Reshaping a minibinder for a fungal effector protein

The target is an effector protein, or possibly one domain of it, from a fungus classed as Agaricomycetes incertae sedis: MFSLTSSQAKSEMPPKSKSNPQELVKAFVNIAPAATYTFDGDRDSDSAQLCRRERGKPEQCIQVSMQAKKLFETMQNMGYFCQLPFDPSQTHMECTRISK

The starting design is a three-helix minibinder of 85 residues: PSEEERNEMKLVSILGGLMMRRFVAILQGRIDKKLLKKIKRKVKENLEMMFPESMYPLIDKLVEEVFGIVDKFLKKVKAARGENN

Predicted starting complex, target first:
Amino acid sequence: MFSLTSSQAKSEMPPKSKSNPQELVKAFVNIAPAATYTFDGDRDSDSAQLCRRERGKPEQCIQVSMQAKKLFETMQNMGYFCQLPFDPSQTHMECTRISK
Amino acid sequence: PSEEERNEMKLVSILGGLMMRRFVAILQGRIDKKLLKKIKRKVKENLEMMFPESMYPLIDKLVEEVFGIVDKFLKKVKAARGENN
């Protein structure tokens, strides 16, 4: 959404990033499907943060207008396996694509 | 085994593995009491995303038990070090 309006939507075309957060997630993941993705968000929140983690690159994150449970399901539907983080001091979920 | 039994075995396996890694992190000084409380809450919430609602009472019970053990371990490590070397 936005998102994009000019001052809230800007005069460049507000992308069709309309209110379909599943498409936003799909587009974000499709940029680098082999990367590790992490997400974090409170269970009751209407938004969650999804981050792409690639070796040698800075982490890039987007905010998505969906609850963490829905984001979990969305990632699974795209073939990602999401699990608790290996580092026991972290609180996010880690998602990797199930190979072949 | 039934689907319920598989879910239970999967949950126990996940929590057991996480417990061992938390012991190591405590020995390394990477987890304190405040962080452990936050981790416990987030682990419960994340497990609820991974399992059906019928498992939530078991998740709650096992998370309380596992993190009770981890908390006792943290206290023992701190007592044995007399604080922070």
């Amino acid at each position: 959404m936005f998102s994009l309006t000019s001052s809230q939507a800007k005069s460049e075309m507000p992308p069709k990033s309309k209110s379909n957060p599943q498409e936003l997630v799909k587009a974000f993941v499709n940029i680098a499907p082999a990367a590790t993705y992490t997400f974090d968000g409170d269970r009751d929140s209407d938004s969650a943060q999804l981050c792409r983690r690639e070796r040698g690159k800075p982490e890039q994150c987007i905010q998505v207008s969906m609850q963490a449970k829905k984001l979990f399901e969305t990632m699974q539907n795209m073939g990602y396996f999401c699990q608790l983080p290996f580092d026991p001091s972290q609180t996010h979920m880690e998602c990797t694509r199930i190979s072949k | 085994p039934s689907e319920e039994e598989r879910n239970e075995m999967k949950l126990v396996s996940i929590l057991g593995g996480l417990m061992m890694r938390r012991f190591v992190a405590i020995l390394q000084g990477r987890i304190d009491k405040k962080l452990l409380k936050k981790i416990k809450r987030k682990v419960k919430e994340n497990l609820e995303m991974m399992f059906p609602e019928s498992m939530y009472p078991l998740i709650d019970k096992l998370v309380e038990e596992v993190f009770g053990i981890v908390d006792k371990f943290l206290k023992k490590v701190k007592a044995a070090r007399g604080e922070n070397n």

The site on the target has three parts. Phe39, Ala68, Phe72 and Met93 form a nonpolar patch, bordered by Lys69. A charged stretch runs from Asp40 to Arg43, and a loop from Leu84 to His92 mixes greasy and polar side chains. The binder lays its second helix across all three, while its first helix meets the loop around target Phe86 and Pro88.

All the structures here are computed models, so every effect on binding is a prediction rather than a measurement. Each variant is made from the best design so far, called the template, and ranked against it. Replacements are always in the binder.

The first variant has glutamate in place of Arg21, in the first helix, and it ranks worse. The arginine hydrogen bonds to the backbone of target Phe86 and rests against that residue and Pro88. With glutamate, the binder has no reliably predicted position on the target. A shorter, negative side chain cannot donate that hydrogen bond, which may account for the drop. Arg21 stays.

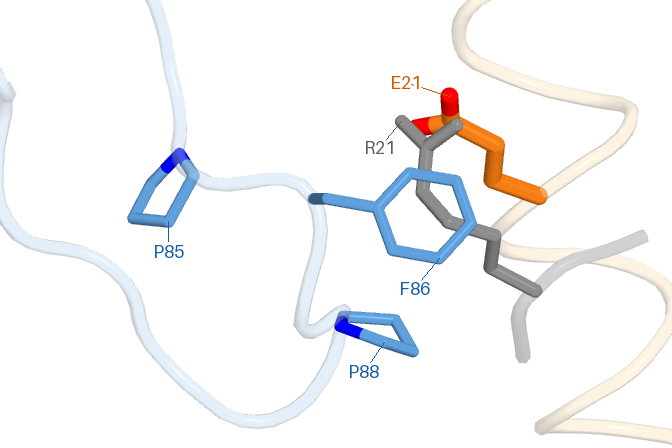
Glutamate in place of Arg21 beside target Pro85, Phe86 and Pro88, with the old side chain in gray, the new one in orange and the target residues in blue. Here and below, any dashes link polar atoms that lie close in one sampled model; a bond that most other predictions lack is treated as absent in the text.

Serine in place of Asp60, together with glutamate in place of Ile69, ranks far better. Both positions lie in the third helix, and neither keeps a steady contact with the target before or after. The gains appear elsewhere: binder Ile31 now leans on target Ser89, and binder Glu45 hydrogen bonds to the backbone of target Arg43. The effect may be indirect, through how the helices settle, and neither replacement can be credited alone. This variant becomes the template.

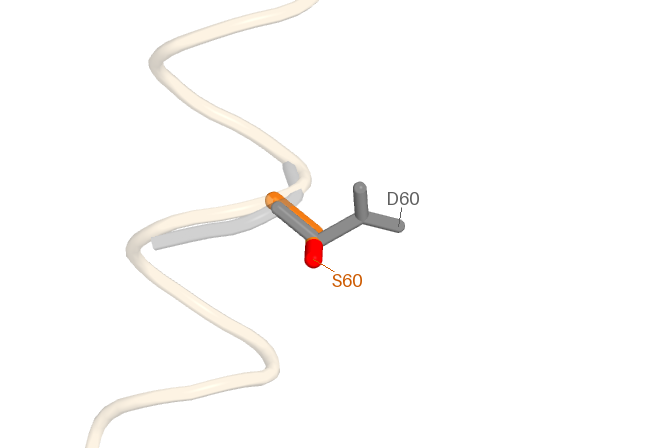
Serine in place of Asp60, with no target residue near enough to be drawn.

A variant with isoleucine in place of Lys42 and tyrosine in place of both Leu47 and Met50 ranks far worse. In the template, these second-helix residues reach every part of the site. Lys42 forms a salt bridge with target Asp40, hydrogen bonds to the backbone of target Gly41 and lies against target Thr91. Leu47 touches target Leu84, and Met50 sits on target Phe72 and Met93. The variant yields no trustworthy arrangement of the complex, and either the lost charge or the bulky rings could be responsible.

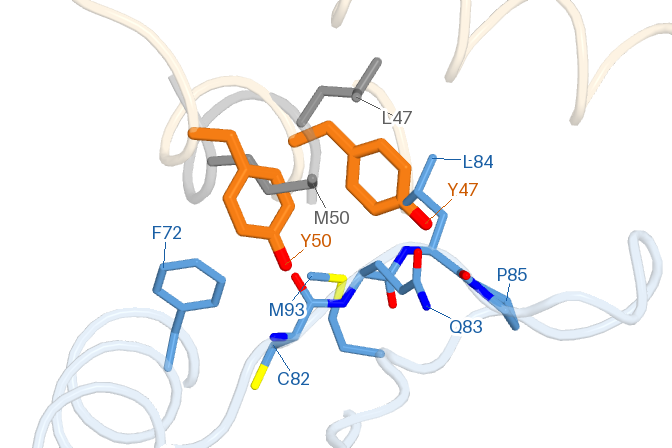
Tyrosine in place of Met50 and Leu47, overlaid on the template's pose near target Phe72, Leu84 and Met93.

On its own, valine in place of Met50 also ranks far worse. Methionine is long and flexible enough to reach target Phe72 and Met93, whereas the valine variant cannot be placed with confidence. Valine is nonpolar too, but it is short and branches next to the backbone, which suits a helix poorly. Being greasy is apparently not enough here.

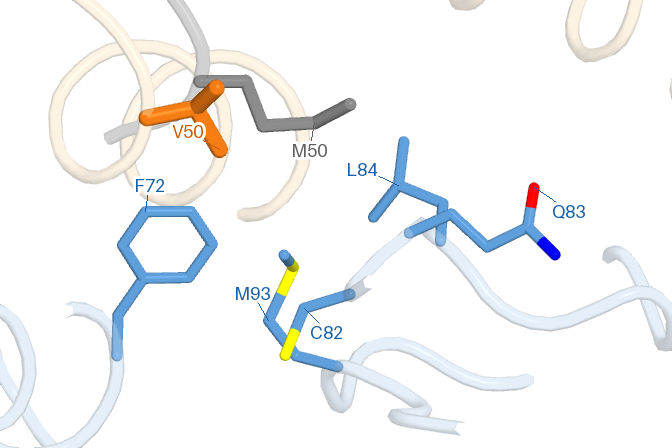
Valine in place of Met50, with target Phe72, Gln83 and Met93 among the residues shown.

With alanine in place of Lys42 and asparagine in place of Glu48, the design ranks far worse. The replacements remove the charges behind two salt bridges, from Lys42 to target Asp40 and from Glu48 to target Arg43, and no dependable binding mode emerges. Matching the target's charged stretch probably matters, though this pair cannot show how much each bridge contributes.

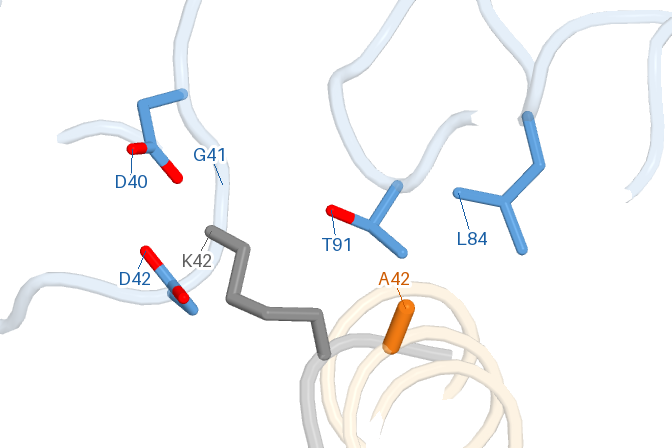
Alanine in place of Lys42, near target Asp40, Gly41, Asp42 and Thr91.

Glutamate in place of Leu47, combined with aspartate in place of Glu48, ranks far worse as well. The first puts a charge where a nonpolar side chain met target Leu84. The second keeps the negative charge that paired with target Arg43 but shortens its reach by one carbon. Either could hurt, and the modeled complex is too uncertain to say which does.

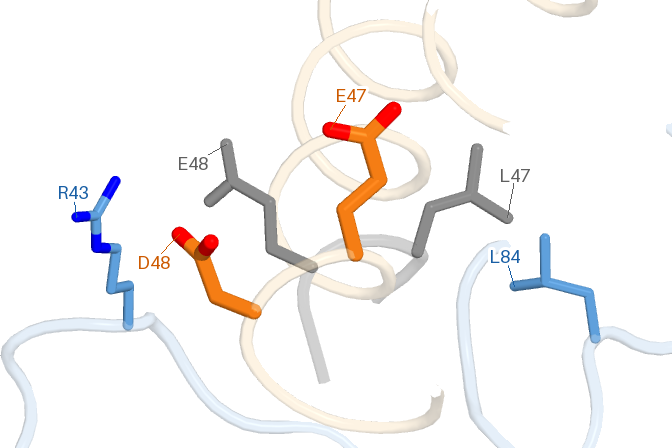
Glutamate in place of Leu47 and aspartate in place of Glu48, with target Arg43 and Leu84.

The next variant carries threonine in place of Arg30, leucine in place of Lys42 and tryptophan in place of Leu47, and it ranks far worse. Arg30, in the loop after the first helix, makes a salt bridge with target Asp87 and a hydrogen bond with target Ser89. This variant thus removes the positive partners of target Asp87 and Asp40 while setting a large ring at the position facing target Leu84. It finds no convincing fit, and all three replacements may share the blame.

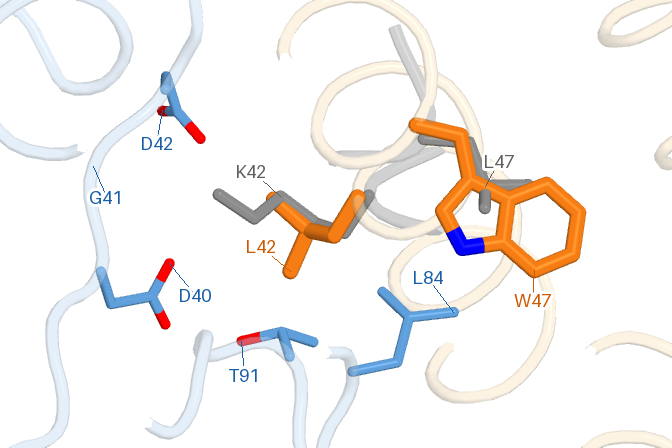
Leucine in place of Lys42 and tryptophan in place of Leu47, overlaid on the template's pose near target Asp40, Gly41, Leu84 and Thr91.

Glutamine in place of Lys42, with nothing else changed, ranks far worse. Glutamine is fairly long and can donate hydrogen bonds, yet the binder's placement again becomes uncertain. The likely missing ingredient is lysine's positive tip, which pairs with target Asp40 while reaching the backbone of target Gly41. Losing this lysine could have been enough to sink the earlier combinations that replaced it, although that does not clear their other replacements.

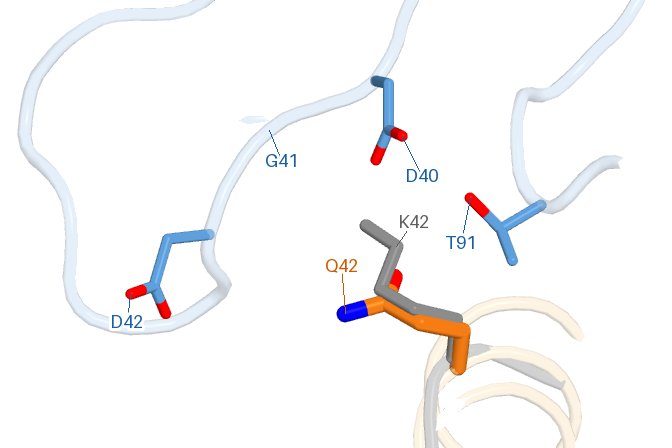
Glutamine in place of Lys42, beside target Asp40, Gly41, Asp42 and Thr91.

In the first helix, proline in place of Leu18 and leucine in place of Arg22 together rank better. Arg22 lay against target Pro88 and hydrogen bonded to its backbone, and Leu22 keeps just the nonpolar contact, a natural match for a proline ring. Pro18 touches target Leu84 as the leucine did, but binder Asn46 and Leu47 lose their contacts with that residue. The contacts alone do not explain the gain. Both replacements enter the template.

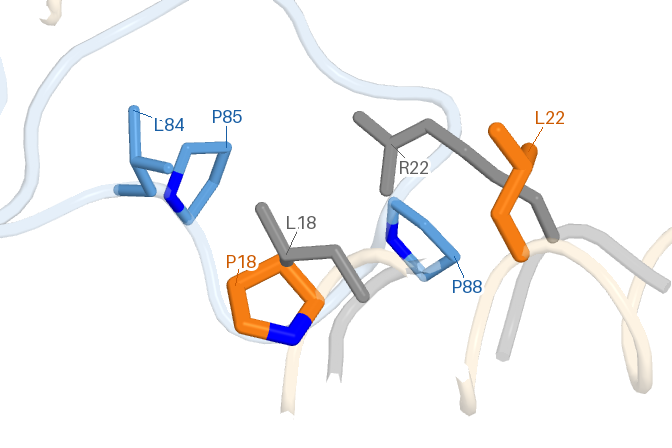
Proline in place of Leu18 and leucine in place of Arg22, with target Leu84, Pro85 and Pro88.

A variant combining serine in place of Lys33, histidine in place of Lys40 and arginine in place of Lys78 ranks better. The first two sit in the second helix and the other in the third, and none has a lasting contact with the target in either form. The binder sheds some positive charge, but the interface offers no clear reason for the result. All three are carried forward.

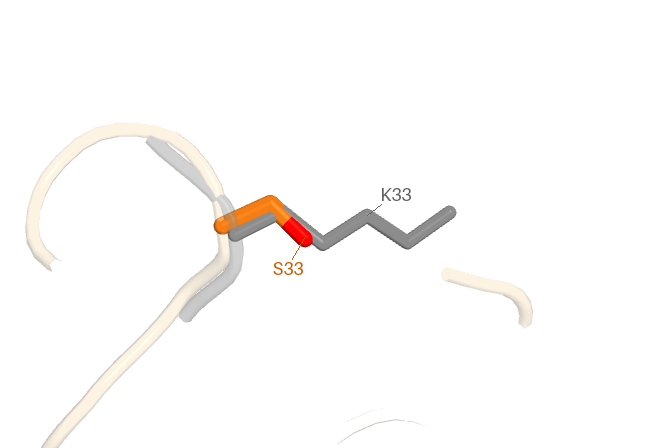
Serine in place of Lys33, with no target residue close enough to show.

Glutamate in place of Lys72 ranks about the same. This third-helix position makes no steady contact with the target with either side chain, which fits its indifference to a charge reversal. The template keeps its lysine.

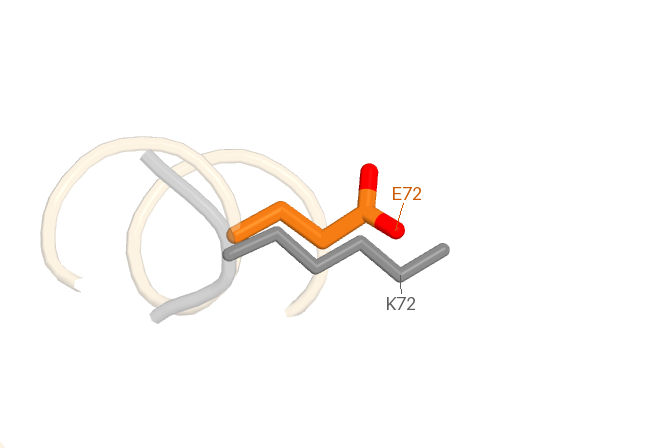
Glutamate in place of Lys72, with no target residue within drawing range.

Putting leucine in place of Pro18 and arginine in place of Leu22 restores the starting pair, and the design ranks worse. Position 18 still touches target Leu84 and position 22 still touches target Pro88, while binder Asn46 and Leu47 regain their contacts with target Leu84. Added contacts evidently do not guarantee a better rank. The result agrees with the earlier comparison of these pairs, but still does not separate the two positions.

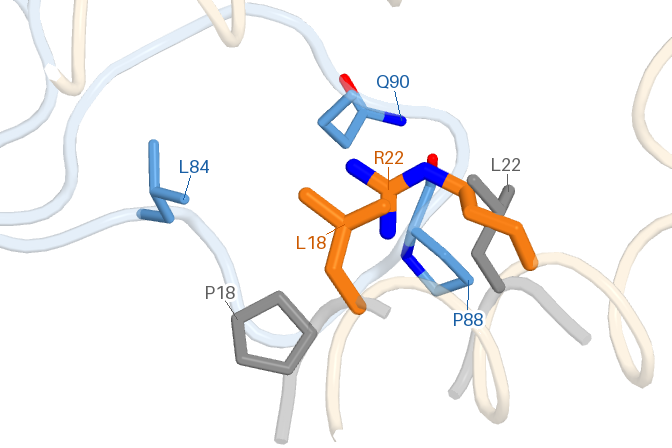
Leucine in place of Pro18 and arginine in place of Leu22, with target Leu84, Pro88 and Gln90.

Arginine in place of Leu22, leucine in place of Ile39 and isoleucine in place of Phe51 give a variant that ranks far worse. In the template, Leu22 meets target Pro88, Ile39 in the second helix rests on target Ser89, and Phe51 in the following loop only grazes target Lys69. No reliable complex is predicted for the variant. Since earlier designs dock with Arg22, the other two replacements probably contribute, even though both remain nonpolar.

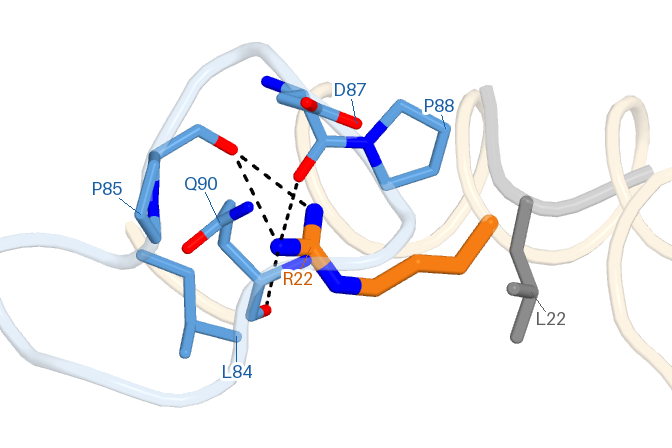
Arginine in place of Leu22, near target loop residues including Asp87, Pro88 and Gln90.

With valine in place of Ile14, methionine in place of Arg21 and arginine in place of Leu22, the design ranks far worse. All three first-helix positions face the target's loop, where Ile14 touches target Leu84. Valine has less reach, and methionine mimics arginine's long stem but cannot donate its hydrogen bond to the backbone of target Phe86. These are plausible costs, but the binder's position is unresolved and no single cause can be assigned.

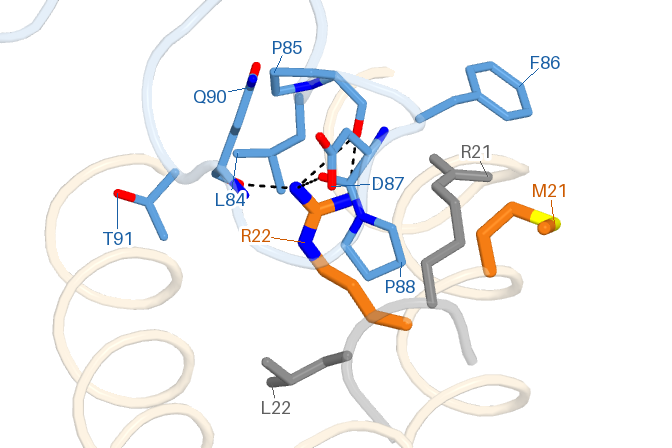
Methionine in place of Arg21 and arginine in place of Leu22, along the target loop around Phe86, Asp87 and Pro88.

Isoleucine in place of Pro18 leaves the rank essentially unchanged. The isoleucine only brushes target Leu84, where proline made fuller contact, while binder Asn46 and Leu47 return to that residue. These small shifts may cancel out. Pro18 remains in the template.

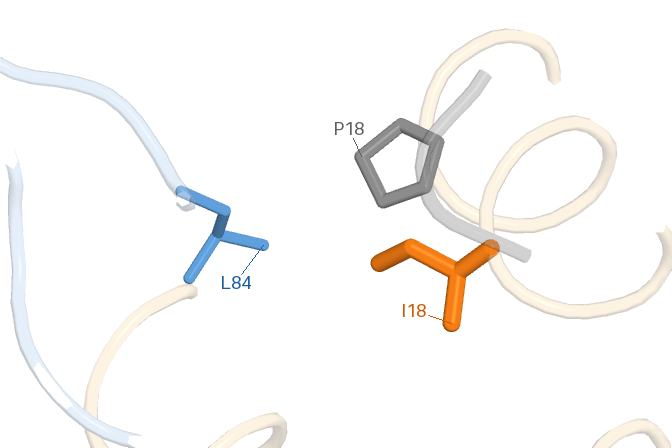
Isoleucine in place of Pro18, next to target Leu84.

Proline in place of Leu22 ranks worse. The new residue still touches target Pro88, but binder Pro18 loses its contact with target Leu84 as binder Leu47 regains one. Proline lacks the backbone hydrogen that helps hold a helix together, so a second one a turn from Pro18 may distort this segment. Leu22 is retained.

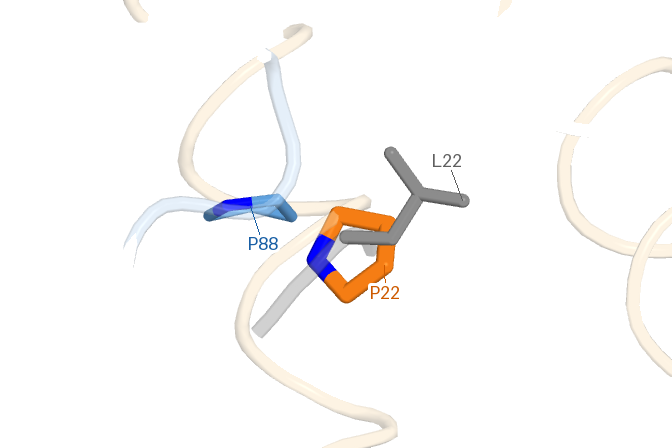
Proline in place of Leu22, next to target Pro88.

Leucine in place of Pro18, this time alone, ranks better and becomes the template. Leu18 now rests on target Pro88 alongside binder Leu22, where the proline had touched target Leu84. Binder Asn46 and Leu47 cover target Leu84 again, and binder Met50 adds a contact with target Gln83. Leucine suits a helix better than proline or isoleucine, and its reach to target Pro88 may also help. This variant differs only at position 22 from the Leu18 and Arg22 variant that ranked below the same template, so the earlier paired gain appears to belong to Leu22.

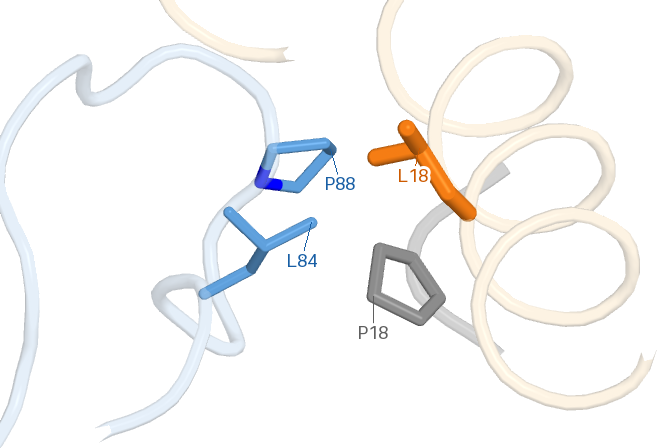
Leucine in place of Pro18, with target Leu84 and Pro88.

Lysine in place of Ile31, paired with phenylalanine in place of Leu47, ranks far worse. Ile31 reaches from a binder loop to target Ser89, and Leu47 lies against target Leu84. With a charge at one position and a rigid ring at the other, the prediction settles on no credible complex. Every variant that replaces Leu47 has fallen sharply, but always with other replacements present, so its own importance is unproven.

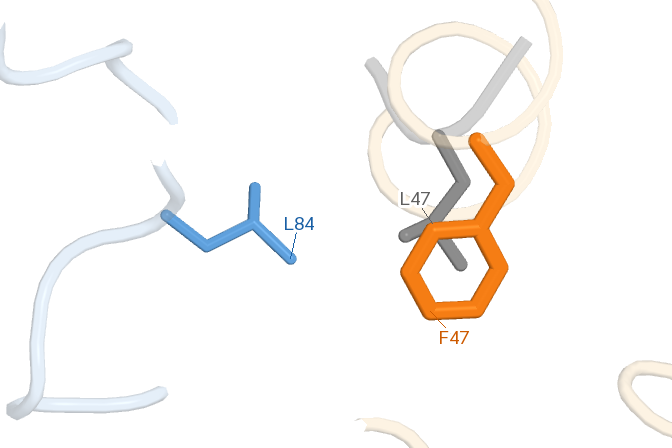
Phenylalanine in place of Leu47, beside target Leu84.

A variant with glutamine in place of Met50 ranks worse. Glutamine still reaches target Phe72 and Met93 but loses target Gln83. Binder Met49 also slips off target Met93, and binder Glu45 loses its hydrogen bond to the backbone of target Arg43. Glutamine is about as long as methionine, which may be why it preserves the docking where valine did not, but its polar tip probably suits the nonpolar patch less well. Met50 stays.

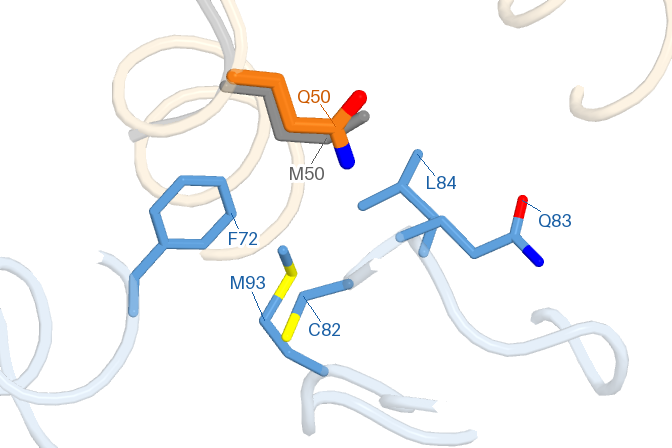
Glutamine in place of Met50, near target Phe72, Gln83 and Met93.

The best design overall is the template in which leucine returned to position 18, and it ranks far better than the start. It carries six replacements, giving Leu22, Ser33, His40, Ser60, Glu69 and Arg78, and its interface is predicted with confidence.

Its sequence is: PSEEERNEMKLVSILGGLMMRLFVAILQGRIDSKLLKKIHRKVKENLEMMFPESMYPLISKLVEEVFGEVDKFLKKVRAARGENN

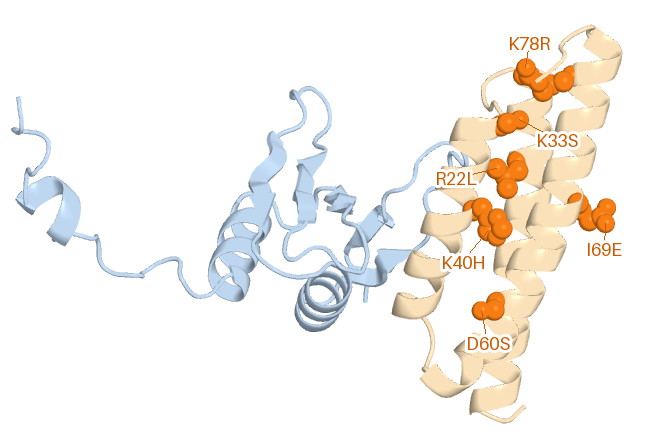
The whole final complex, with the target in pale blue, the binder in pale orange and the side chains that differ from the start as orange spheres.

Against this target, the predictions favor a binder whose second helix matches both the charged stretch and the nonpolar patch. The clearest preferences are lysine at position 42, for target Asp40 and the Gly41 backbone, and a long, flexible, nonpolar methionine at position 50, for target Phe72 and Met93. Binder Met49 spreads across the same patch, though it is never varied. Binder Glu48 opposite target Arg43, Leu47 opposite target Leu84 and Arg30 opposite target Asp87 also look worth keeping, on the weaker evidence of combined replacements.

At the target's loop, the predictions favor arginine at binder position 21, which hydrogen bonds to the backbone of target Phe86, and leucines at 18 and 22 around target Pro88. They disfavor a neutral residue at 42, a short branched or polar one at 50, glutamate at 21, and proline or arginine at 22. Positions away from the interface are worth exploring too, since the one large gain comes from a pair of replacements with no steady contact with the target.